# Tuning a helical minibinder against a bacterial UPF0311 protein

The target is the UPF0311 protein RHODOSMS8_03775 from Alphaproteobacteria, possibly just one domain of it. Every structure and binding outcome here is computed rather than measured.

Target sequence: MSTLETEFLFEIDAELREPNLMIGAVPEGSRMIAHVEGGTFKGPRIKGTMPASGGDWVLARADGSIKIDVRAALTTDDGHNIYTYYGGRIVMTPEQMGALGDRAAAEALDPSTYYFRTNPLFEAAMDGPYAWLNHVVAVGIGRLTAKGVAYKVYALK

Starting binder: MSKFERLIEKVLKELKKDFPDVTDDELFFFAAYMRIKYPNGGSEEDLREAVREFRERLRRRRR

Here is the predicted structure of the unmutated complex.
């Protein structure tokens, strides 16, 4: 039996500003902005930190699912900046979703019981050591944490 | 905006008034809870029950 082949890229722990910036009910659903305040990422080929320059333009849709819409930056330990952007979905039971207003309660949820998936793309300077990221389509497997979110990120081969 | 969504918004305003320490995140995710549980819109009784349970949860976390 065949499956998609993947290569582990990195794990990221994103720290999100508290509180989130609430926009409220808009024609598309309910909007809030979850700003990146910091974070770390580490993998076999790349590691570093997240600058406080991005966010998730979160939309709670009419069916209660969460549409993810992220633009963020990564800064490698050797000083290179990388742009990442992605969409995604969070789908949970009502009880799980209702618990997310408390980040400790959100972290206590078992990630295997909810669906949190993203599709990261990257832009890295063509003359730098991370230009190979320009050719990667990735998937992220997310979990909620007390400080925000964490992802394991895999390149599709 | 649907009738159910307008009722949810009205309740969120009342909750914020009644529980001044409630966070915008708590209200956001309560509204998301309602949309998941009642995807075709709930009755006023459904909303009243959910609101009662949420109010009790808010009281317990502060006492």

The 63-residue binder sits with its second helix against a patch of target strands and a neighbouring helix. Binder F28 lies on the strand side, F29 reaches from target M32 to M97 and L100, and A32, Y33, I36 and K37 cover the region around target P94 and M97. Binder D25 hydrogen-bonds to target N20, and binder R35 to target S30.

Step 1. Bearing E26Y, the binder is predicted to hold the target about as strongly as before. This helix 2 glutamate rests on target G101. Tyrosine keeps that contact and reaches target D102, while binder F28 picks up target R31, but the extra touches bring no clear benefit.

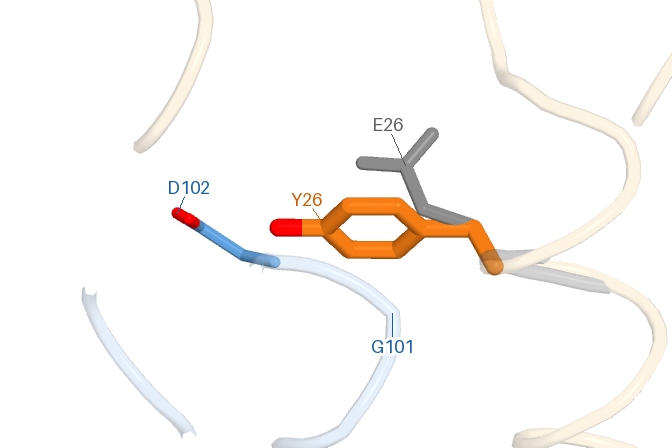
E26Y beside target G101 and D102, with the old side chain gray, the new one orange and target residues blue. Each close-up shows one of several predicted models, with close polar atoms joined by dashes; a bond that most other predictions lack is treated as absent in the text.

Step 2. The computed verdict on F28T is a far worse binder. The phenylalanine lies across target M22, S30, M32 and A60, and with threonine the binder finds no reliable placement. A small, polar side chain probably cannot cover this largely greasy surface.

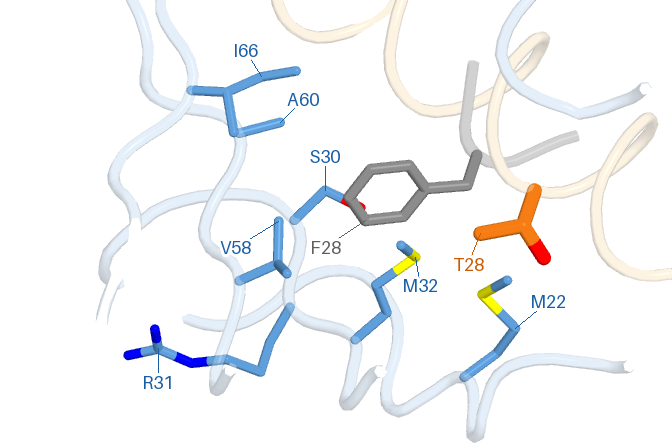
F28T with target M22, S30, M32, A60 and their neighbours.

Step 3. Together, D25T, F28Y, Y33I and R35L are expected to bind far less tightly than the running best. They replace both side chains that hydrogen-bond to the target, add a hydroxyl to ring 28 and remove the ring over target P94. No dependable complex emerges, and the blame cannot be assigned to one mutation.

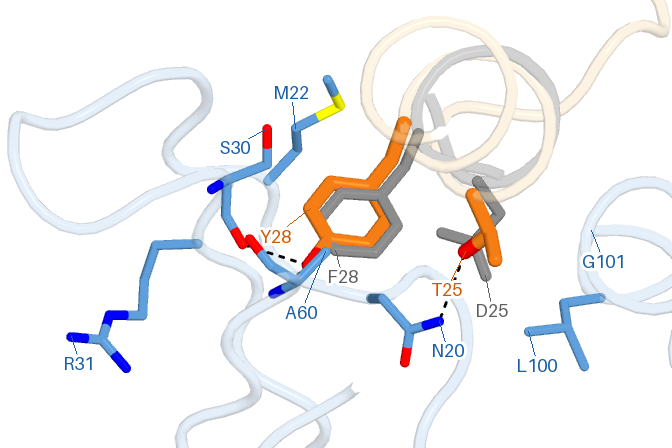
F28Y and D25T near target N20, M22, S30 and A60.

Step 4. In silico, E26R leaves affinity about where it was. Arginine rests on target G101 just as glutamate does. Since even a charge reversal passes quietly, this position seems to be a tolerant edge of the interface.

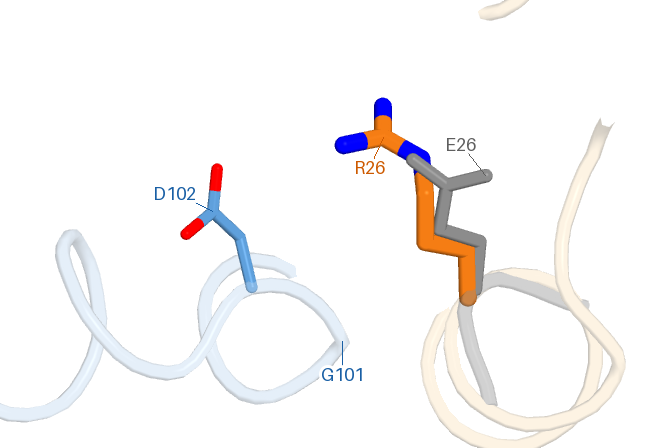
E26R next to target G101 and D102.

Step 5. When F28I is modeled, the complex is greatly destabilized, and the binder's position becomes uncertain. Isoleucine is hydrophobic, so greasiness alone is evidently insufficient. Like threonine, it branches close to the backbone and probably lacks the reach and flat face needed to span target M22, M32 and A60.

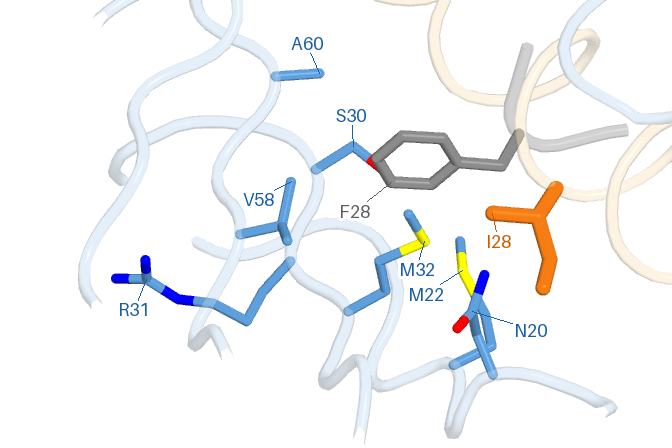
F28I among target M22, S30, M32 and A60.

Step 6. With R35Y applied, binding is predicted to weaken. The arginine hydrogen-bonds to target S30 and leans on target A62, whereas the tyrosine variant has no trustworthy docked arrangement. A rigid ring may be unable to place its polar group where the long, flexible arginine does.

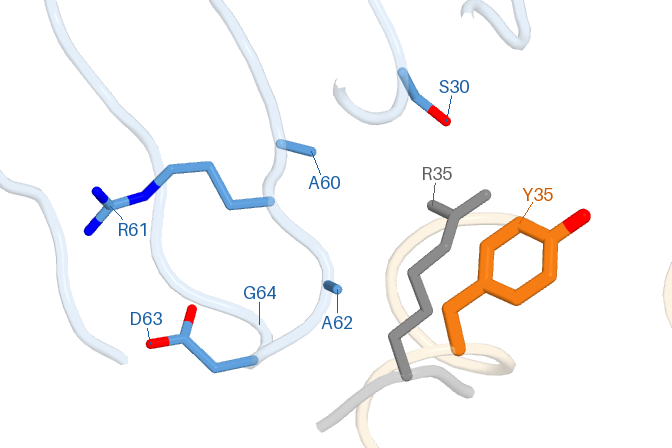
R35Y near target S30, A62 and G64.

Step 7. Carrying E9D, the binder shows essentially unchanged predicted strength. This helix 1 glutamate only grazes target A25, and the shorter aspartate makes no lasting contact. That faint touch appears dispensable.

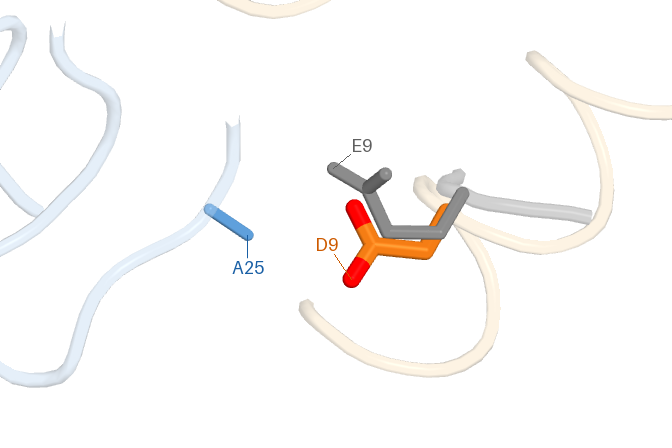
E9D opposite target A25.

Step 8. For F29M, the prediction is a far worse binder. The phenylalanine nestles among target M32, M97 and L100, and methionine leaves the complex without a well-defined arrangement. A flexible chain probably fills this hydrophobic hollow less well than a rigid ring.

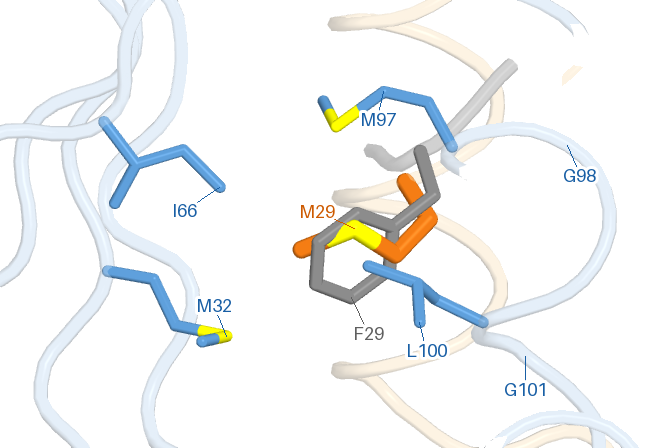
F29M with target M32, M97, L100 and nearby residues.

Step 9. Taken alone, E9Q is expected to bind more tightly, and it becomes the running best. Glutamine keeps glutamate's length, drops its charge and still just brushes target A25. Elsewhere, binder R35 gains a contact with target G64, but these small changes do not really explain the improvement.

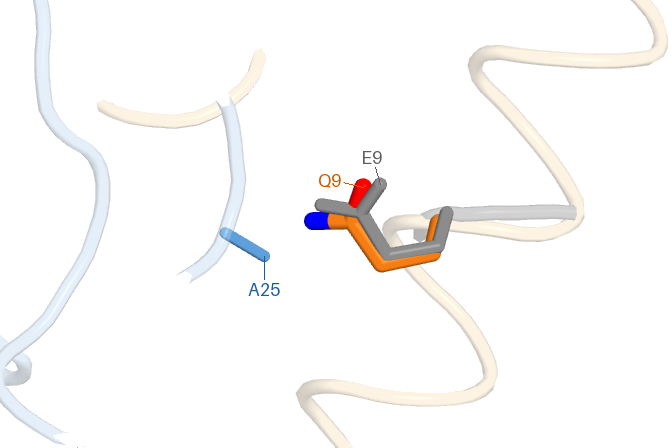
E9Q opposite target A25.

Step 10. In silico, Y33A raises affinity, and it joins E9Q in the running best. The tyrosine lies on target P94 and E95; alanine keeps P94, gives up E95 and meets M97. A small, helix-friendly side chain may let the binder settle more comfortably against the target helix.

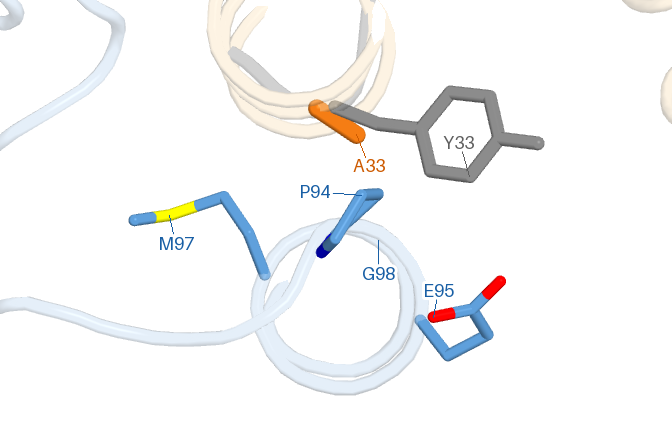
Y33A facing target P94, E95 and M97.

Step 11. When D24E, F28L, F29W and A33V are modeled together, the complex is strongly destabilized. Binder W29 spreads onto target A60, I66 and G101, but L28 retains only target M22, E24 scarcely reaches it, and V33 loses target P94. The binder shifts, and its A32, R35 and I36 shed contacts too. Growing one ring while removing its neighbour may upset the whole fit, though no mutation is isolated here.

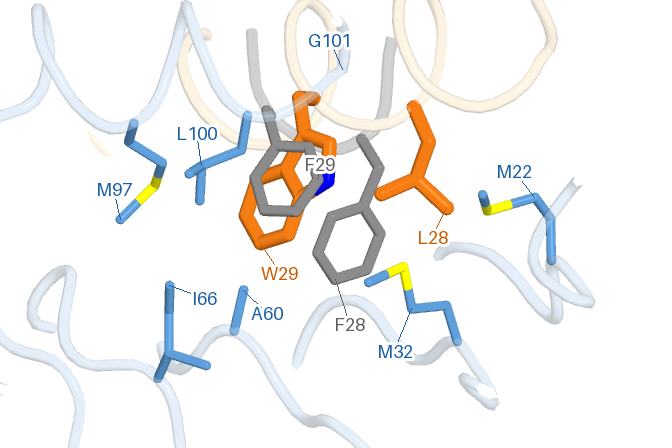
F29W and F28L near target M22, M32, A60, I66 and M97.

Step 12. With K13R applied, predicted binding stays much the same. Neither side chain at this helix 1 position engages the target consistently, and the swap preserves the positive charge.

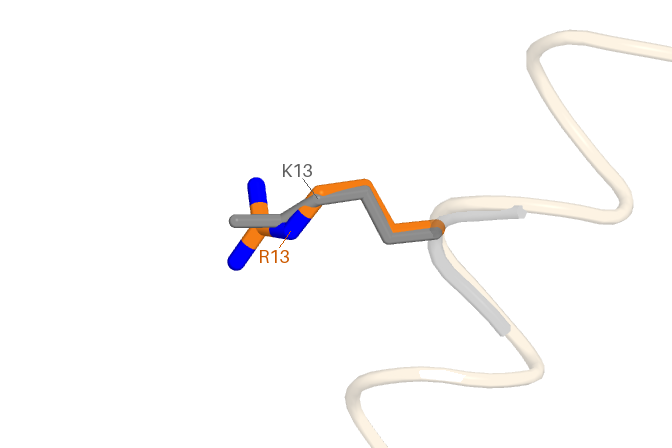
K13R, with no target residue close enough to be drawn.

Step 13. Bearing E26Q, F29M, A33G and I36L, the binder is predicted to bind far less strongly. Binder M29 loses target M32, L36 loses target M97, and G33 only skims target P94 and M97. F29M was already costly alone and is a likely contributor, while glycine may also loosen the helix.

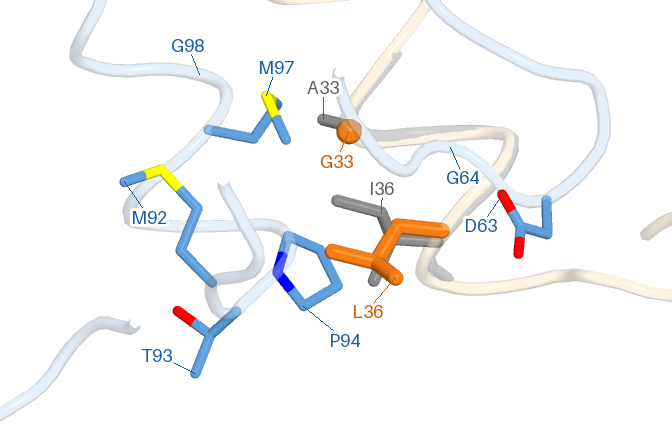
I36L and A33G near target G64, T93, P94 and M97.

Step 14. The computed verdict on D24V is a far worse binder. Valine touches target M22 as aspartate does, and binder R35 loses target A62, which hardly accounts for so large a drop. Aspartate near the start of a helix often stabilizes its first turn, so the cost may lie within the binder.

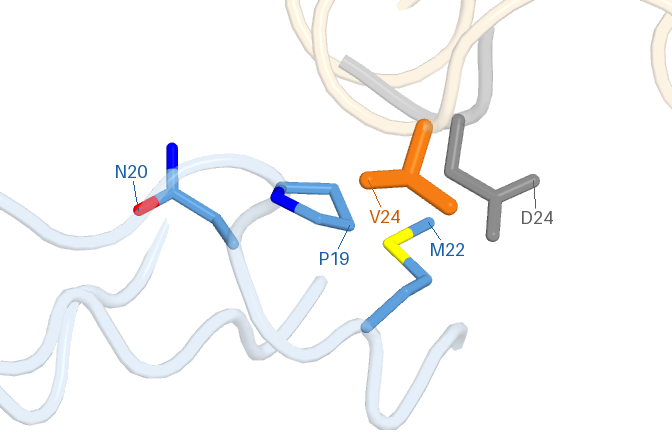
D24V beside target P19, N20 and M22.

Step 15. The combination of D25E, F29Y, A33M and K37R is expected to bind far less tightly than the running best. Binder E25 still hydrogen-bonds to target N20, Y29 and R37 keep their predecessors' partners, and M33 adds target G98. The contacts offer no clear explanation, though a hydroxyl in the greasy hollow or renewed bulk at 33 could be responsible.

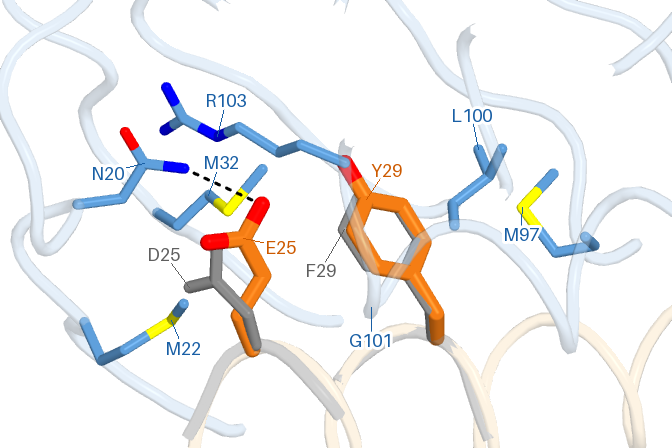
F29Y and D25E near target N20, M22, M32, M97 and L100.

Step 16. In silico, N40K, G42A, E45A and R61K together raise affinity, and all four enter the running best. Loop positions 40 and 42 and helix 3 position 45 have no stable target contact before or after. Further along helix 3, binder K61 forms a salt bridge with target D102, where the arginine had no steady partner. That pairing is a plausible source of the gain, but the other mutations may help by altering the binder's shape or charge.

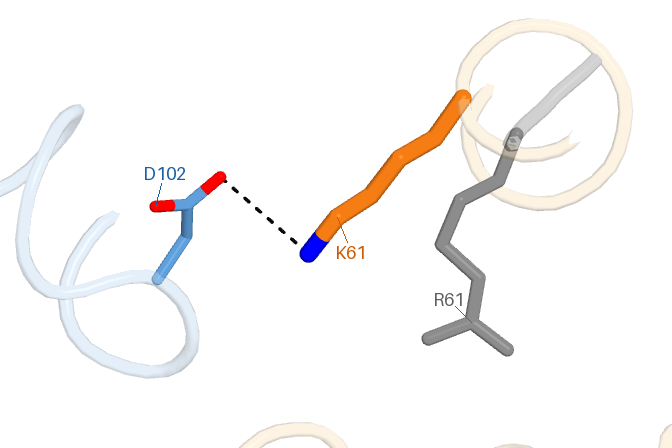
R61K beside target D102.

Step 17. When E26K, F28W, A33H and K61V are modeled together, the complex is greatly destabilized. Binder W28 adds target I66 and a hydrogen bond to target S30, H33 reaches target G98, and K26 takes over the D102 salt bridge as V61 lets go. Meanwhile, binder R35 loses its S30 hydrogen bond and its packing on target A62 and G64. The larger ring may displace the arginine, although the mutations' effects cannot be separated.

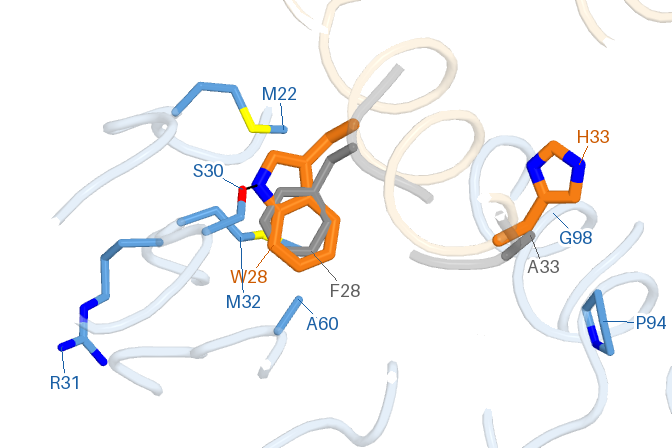
F28W and A33H near target M22, S30, M32, P94 and G98.

Step 18. With F29L applied, binding is predicted to weaken sharply. Leucine keeps target M97 and L100 but misses target M32, as methionine did in step 13. Binder E26 also loses target G101, F28 loses target R31, and the K61 salt bridge breaks. The ring at 29 seems to help seat the wider interface.

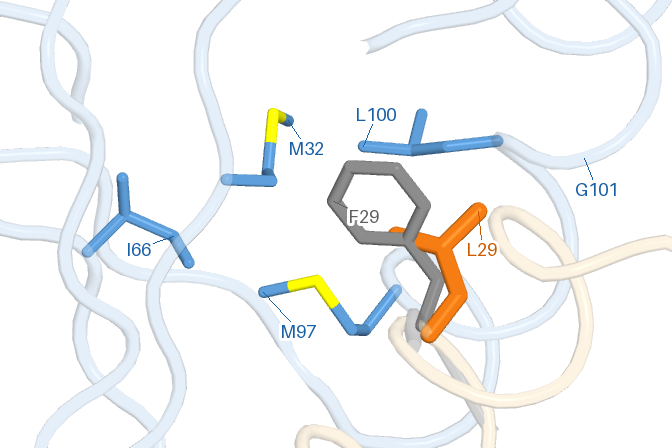
F29L with target M32, M97, L100 and G101.

The overall best is the design from step 16, carrying E9Q, Y33A, N40K, G42A, E45A and R61K. It is predicted to bind far better than the start, with a confidently modeled interface.

Final binder: MSKFERLIQKVLKELKKDFPDVTDDELFFFAAAMRIKYPKGASEADLREAVREFRERLRRKRR

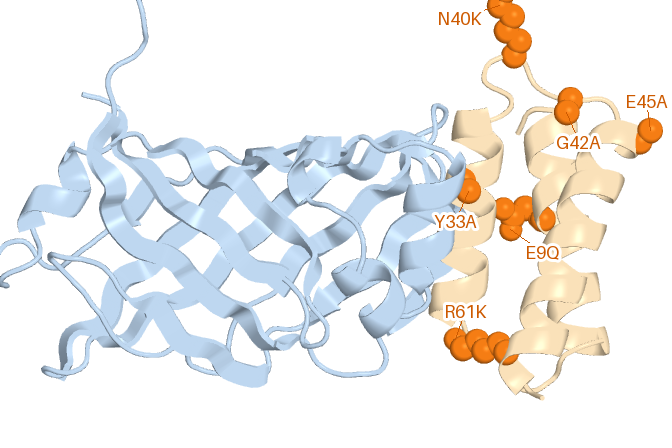
The whole final complex, with the target pale blue, the binder pale orange and side chains that differ from the start as orange spheres.

What does this target want? The predictions favor phenylalanine at binder positions 28 and 29, one spread over the strands around target M22, M32 and A60, the other bridging target M32, M97 and L100. Non-aromatic replacements tried alone fare very badly. Tyrosine and tryptophan appear only in unsuccessful combinations, so the case against them is weaker.

Against target P94 and M97, the models favor a small alanine at binder position 33, with A32 and I36 packing alongside. Around this core they favor keeping binder D24 and R35, the latter hydrogen-bonded to target S30. Binder D25 pairs with target N20 and K61 with target D102, though neither is tested alone. Glutamine is preferred at binder position 9, while 13 and 26 tolerate the single swaps tried.

The predictions argue against shrinking either central ring, putting valine at 24 or tyrosine at 35, and adding bulk for new contacts at the expense of existing ones.